Substitutions in a minibinder against Treponema shikimate kinase

Target, shikimate kinase from Treponema: MKNKSIILLGIKHSGKSTQGELLANHIGCPFIDIDTVITEMTGKTPRELYNENGPAGFMEAEENACIQTAQKYKDSQVVIATGGGICENAPALEKLRQLGEFVFINVEENIAAGRILKKAERNEDGTWKNLPAYIAKENPKTEAEIRKLFHTFYEKRTETYRQIADITIDTKDKTKQENARFIAETLGF

Starting binder, 67 residues: DDFDRDSLPAPERYRSKIRLYSLIIGQYQRKVAAARQAGDPEEARRYEAKLAEAQRMKLEYQILLAQ

The site has two parts. The binder's N-terminal loop lies against target P46, R47, Y50, F58 and M59 and reaches P132, Y134 and K137. Its first helix runs from target E88 and P91, past L93 and R97, to the stretch from Q163 to D166. Both parts mix nonpolar surface with charged side chains.

All structures are predicted, and the rankings are computed from their interfaces rather than measured. Each candidate is made from the best design so far, called the reference, and compared with it. Substitutions are always in the binder.

Candidate 1. I24Y replaces a helix isoleucine that rests against target Q163. The candidate ranks far lower, and the starting design remains the reference. The binder can no longer be placed reliably on the target, so there are no new contacts to interpret. Tyrosine may be too bulky for this part of the helix face.

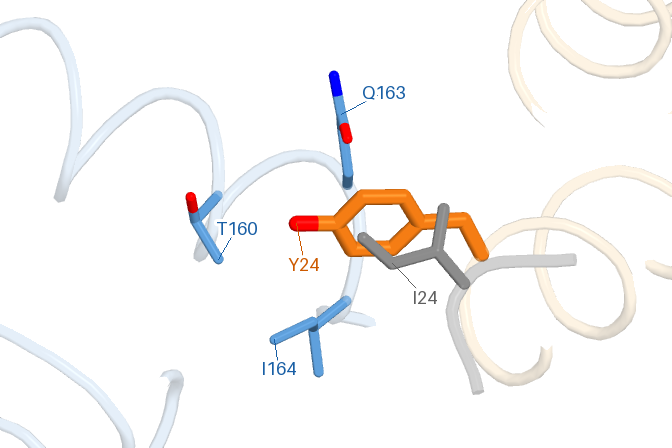
Binder substitution I24Y, with the old side chain in gray, the new one in orange, and target T160, Q163 and I164 in blue. The close-ups each come from a single predicted structure, whose polar contacts are dashed; the description keeps to bonds found in a majority of the models.

Candidate 2. R5F/Q27T alters both loop and helix. Binder R5 touches target F58, M59 and E88, forms a salt bridge with E62 and hydrogen-bonds to the G85 backbone. Binder Q27 hydrogen-bonds to target D166 and the backbone of I164 and A165. The pair ranks higher and becomes the reference. The new phenylalanine sits among target Y50, P55, F58, M59 and E88, while the threonine keeps the I164 backbone bond. A ring plausibly suits that largely nonpolar patch, but this comparison cannot assign the gain to either substitution.

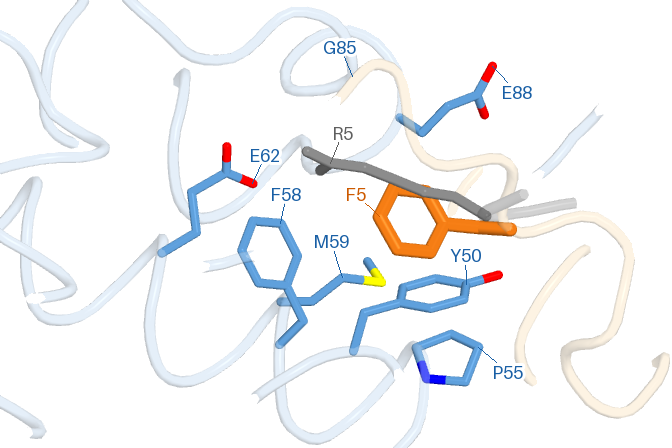
R5F among target Y50, P55, F58, M59, E62 and E88.

Candidate 3. K17M/T27G replaces a lysine paired with target E88 and the threonine bonded to the target I164 backbone. This design is predicted to bind more weakly and is set aside. Neither new residue holds a lasting contact with the target. Either lost interaction could matter, as could glycine's tendency to loosen a helix.

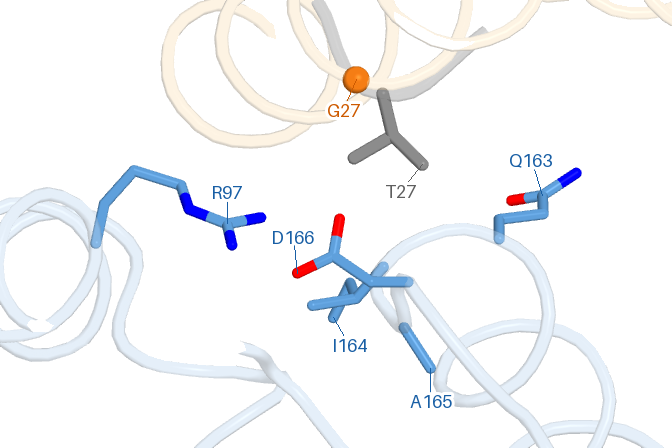
T27G near target R97, I164, A165 and D166.

Candidate 4. D1S/F5R replaces an aspartate paired with target K12 and R47, along with the phenylalanine on the patch around target F58 and M59. The ranking is essentially unchanged, and the reference stays. The serine hydrogen-bonds to target D35 and, backbone to backbone, to G84 and G85. The arginine recovers its E62 salt bridge and G85 bond. One set of interactions appears to compensate for the other.

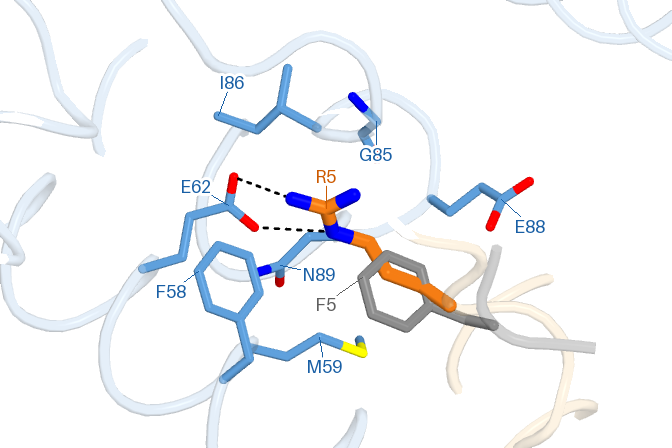
F5R with target F58, M59, E62, G85 and E88.

Candidate 5. E12V changes a helix glutamate that only grazes target A56. It ranks higher, and V12 is carried forward. The valine has no persistent target contact, although binder L23 now reaches target R97. The contacts do not clearly explain the gain; removing an unpaired charge from the edge of the interface is one possibility.

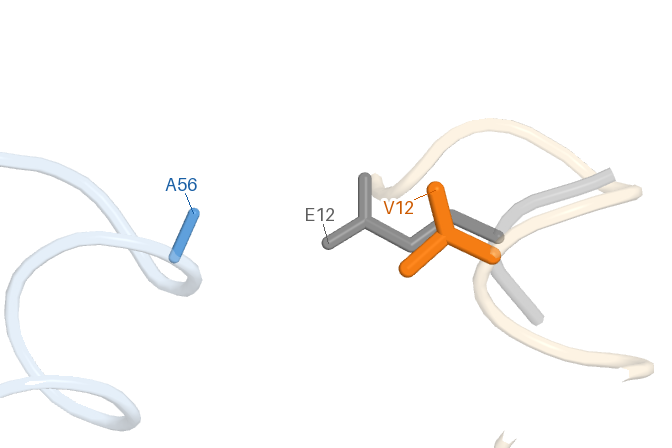
E12V beside target A56.

Candidate 6. R30P replaces a helix arginine that pairs with target D166 but also lies near the positive charge of target R97. The candidate ranks about level with the reference and is not kept. Proline makes no regular target contact. Binder T27 loses its bond to target I164, while binder K17 gains a salt bridge with target E88. The arginine's attraction and repulsion may roughly cancel, leaving little to lose.

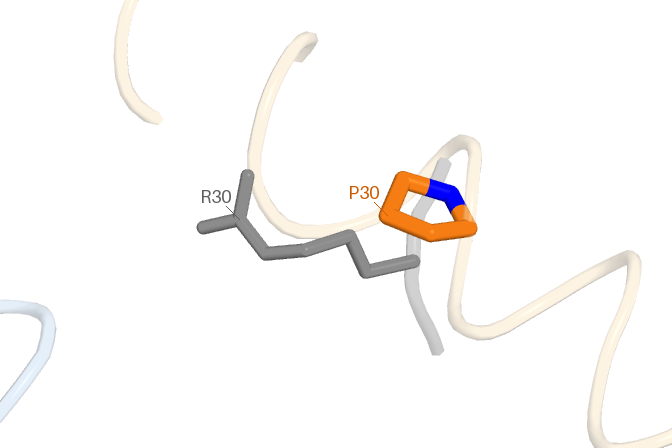
R30P, with the old binder laid onto the new pose and no target residue near enough to draw.

Candidate 7. D2H changes a loop aspartate that touches target I11, K12, Y134 and F153, bonds to the K12 backbone and pairs with R157. Predicted binding is about the same, so D2 stays. Histidine lies against target K12, P132 and Y134, and its backbone bonds to that of A133. These contacts may offset the lost salt bridge.

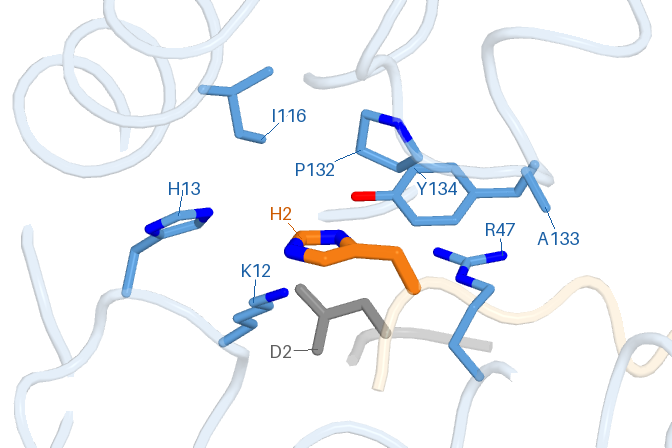
D2H with target K12, P132, A133 and Y134.

Candidate 8. S16L replaces a helix serine that hydrogen-bonds to the backbone of target E88. The design is predicted to bind more tightly and becomes the reference. Leucine spans target M59 and P91. Farther along the helix, binder L20 gains contact with target T160, and binder T27 settles against target I164. Covering the nonpolar methionine and proline is probably worth more than the serine's hydrogen bond.

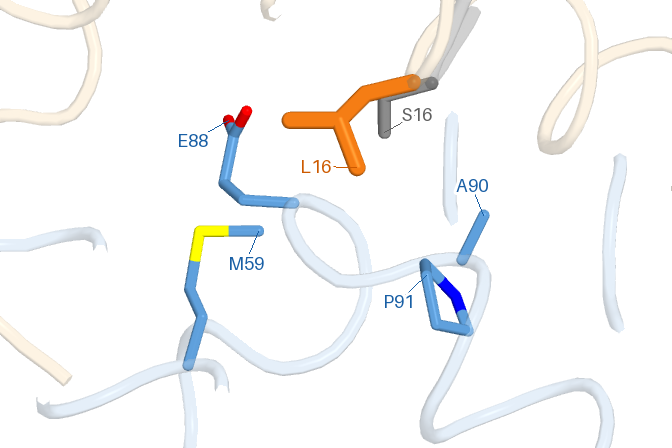
S16L with target M59, E88, A90 and P91.

Candidate 9. R19H changes a helix arginine that leans on target P91 and pairs with E94, close to the like-charged K95. The ranking hardly moves, and R19 is retained. Histidine still touches P91 and hydrogen-bonds to E94, which suggests that a shorter polar side chain can do much the same job.

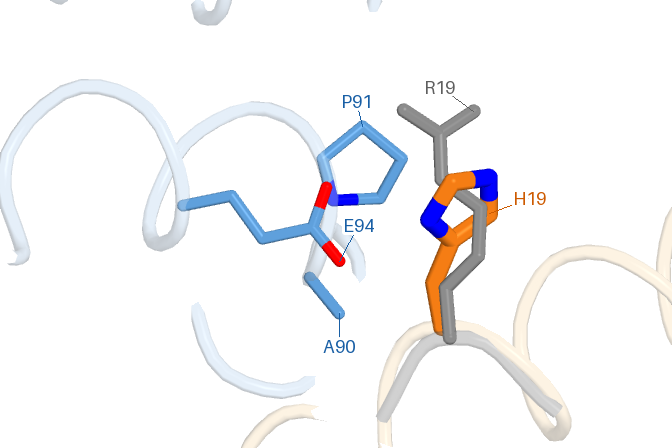
R19H next to target A90, P91 and E94.

Candidate 10. D2H is tried on the current reference, where the aspartate pairs with target R47 and touches P132. It again ranks about the same and is not adopted. Histidine contacts target P132, Y134 and F153. The partners of binder position 2 shift between models, so it probably depends little on any one of them.

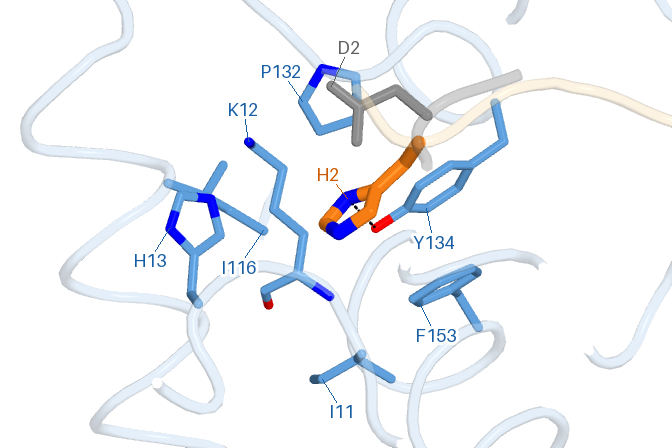
D2H with target K12, P132, Y134 and F153.

Candidate 11. L20F/I24L changes residues a helical turn apart: the leucine rests on target T160 and I164, and the isoleucine on Q163 and I164. The pair ranks lower and is dropped. Both new residues keep those partners, but binder T27 loses its hold on target I164, and binder L23 leaves target A90. Altered bulk or branching may shift the helix, though the two effects cannot be separated.

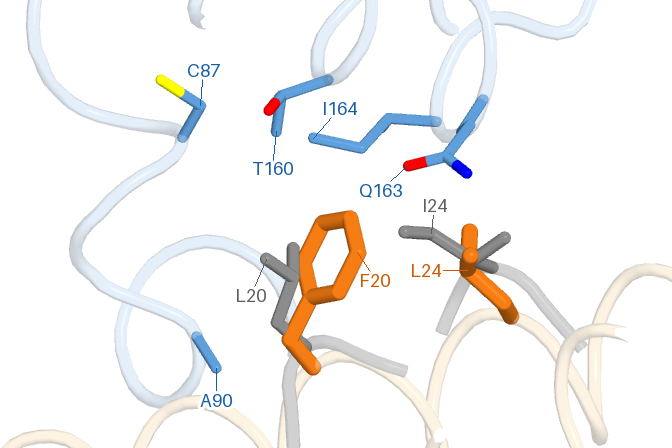
L20F/I24L facing target T160, Q163 and I164.

Candidate 12. L16P replaces the leucine that spans target M59 and P91. The design is predicted to bind far more weakly, so L16 stays. Proline only brushes target A90, and binder L8 and L20 lose contact with target A56 and T160, respectively. The likely cost is both the lost nonpolar contact and a distorted helix, since proline cannot donate a backbone hydrogen bond.

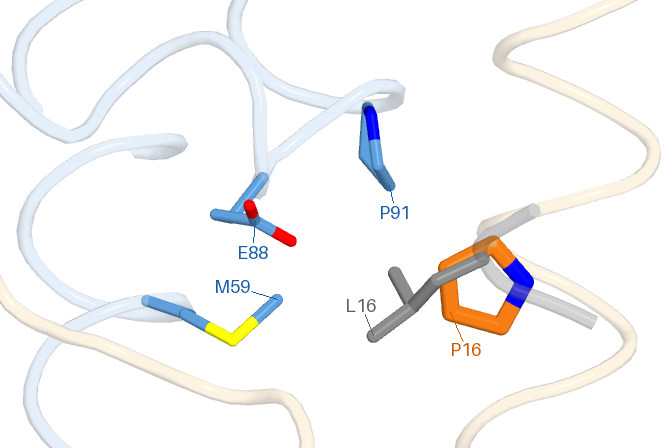
L16P with target M59, E88 and P91.

Candidate 13. D6R/S7T changes a loop aspartate paired with target K137 and a serine in marginal contact with target P55. It ranks alongside the reference, and neither substitution is kept. Arginine finds no stable partner, and threonine remains at the fringe of P55. The salt bridge seems to contribute little, as is common for charge pairs exposed to water.

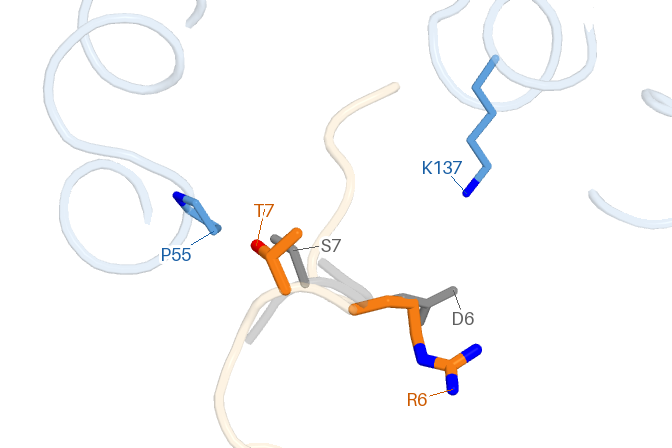
D6R/S7T near target P55 and K137.

Candidate 14. F5R, now alone, replaces the ring lying against target P55, F58, M59 and E88. There is no clear change in rank, and F5 remains. Arginine touches M59 and E88, this time without the E62 salt bridge. Its long aliphatic stem may stand in for the ring. This hints that Q27T matters more to the gain in candidate 2, although the surrounding sequence now differs.

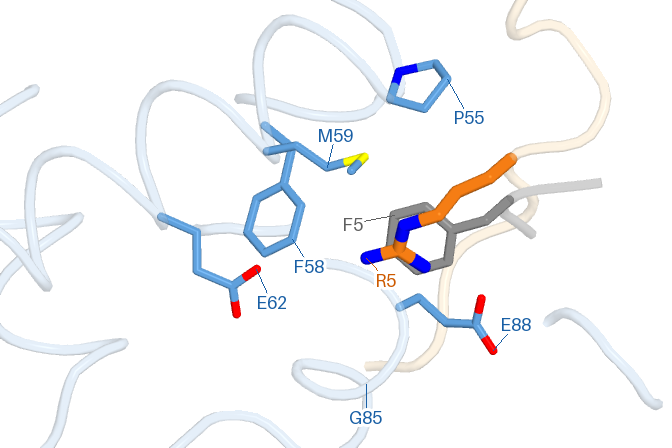
F5R among target P55, F58, M59, E62 and E88.

Candidate 15. Q37A shortens a helix glutamine that has no sustained target contact. Predicted binding is much the same, and the reference holds. Alanine does not engage the target either, as expected for a position outside the interface.

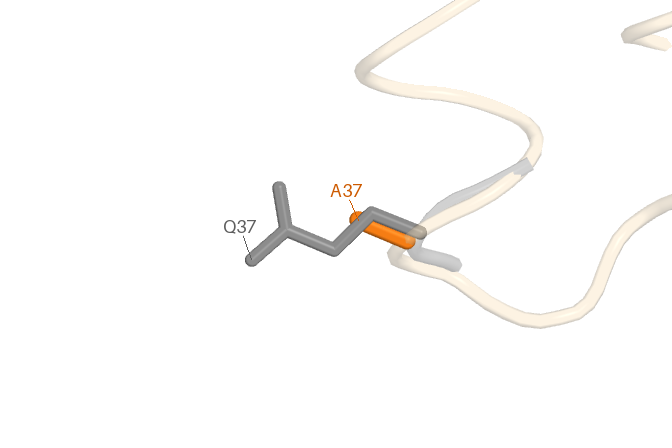
Q37A, with no target residue close enough to be shown.

Candidate 16. L20Q/Y28T replaces the leucine on target T160 and I164 and a tyrosine on target Q163. The pair ranks about equal to the reference and is not carried forward. Glutamine hydrogen-bonds to the target C87 backbone, threonine has no consistent partner, and binder K17 pairs with target E88. The new polar interactions may make up for the lost packing.

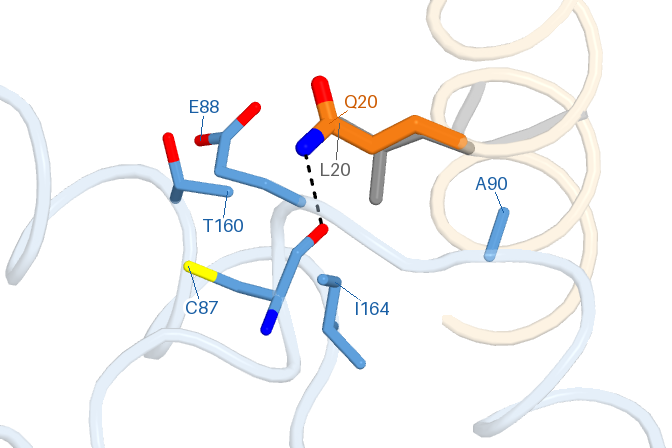
L20Q with target C87, E88, T160 and I164.

Candidate 17. L23W changes a helix leucine seated among target A90, L93, E94 and R97. It ranks far lower, and L23 stays. Tryptophan gives up A90, reaches target F102 and I164, and bonds to the I164 backbone. Binder I24 and T27 meanwhile stop packing against I164. The large ring probably makes its contacts at the expense of its neighbours' fit.

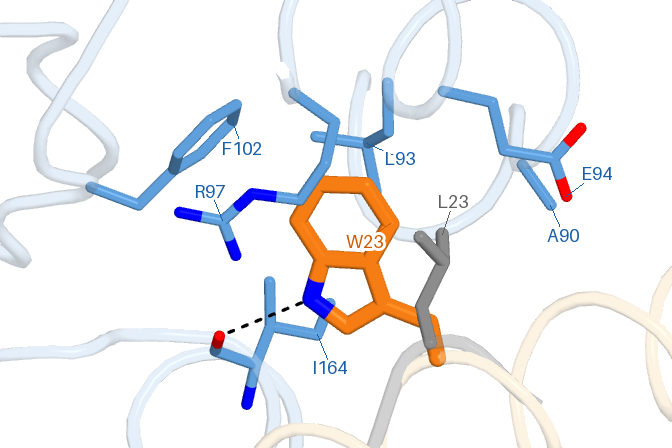
L23W with target A90, L93, E94, R97, F102 and I164.

The best design is candidate 8, which carries R5F/E12V/S16L/Q27T. It ranks far higher than the start, and its interface is predicted with confidence.

Final binder: DDFDFDSLPAPVRYRLKIRLYSLIIGTYQRKVAAARQAGDPEEARRYEAKLAEAQRMKLEYQILLAQ

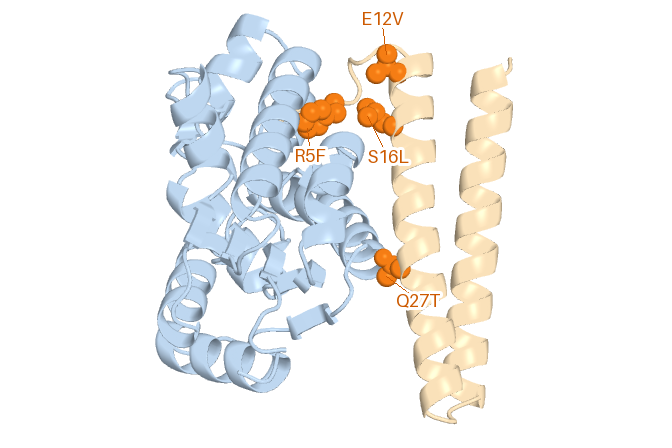
The final complex, with the target in pale blue, the binder in pale orange and the side chains that differ from the start as orange spheres.

Against this target, the predictions favor a closely fitting helix face of medium-sized, mostly nonpolar side chains. Binder L16 covers target M59 and P91, binder L23 sits among target A90, L93, E94 and R97, and binder I24 rests on target Q163 and I164. Threonine at binder position 27 supplies a hydrogen bond to the I164 backbone, though its support comes from paired substitutions. At position 12, valine is favored over glutamate despite making no lasting contact.

The binder loop appears more permissive. Its F3 lies against target P46, R47, Y50 and F58 but is untested. Binder position 5 accepts phenylalanine or arginine, and the salt bridges from positions 2 and 6, like those from helix positions 19 and 30, look individually dispensable.

The predictions argue against large aromatics at binder positions 23 and 24, proline at 16, and the combinations K17M/T27G and L20F/I24L. They favor preserving the fit of the whole helix over extending the reach of any one side chain.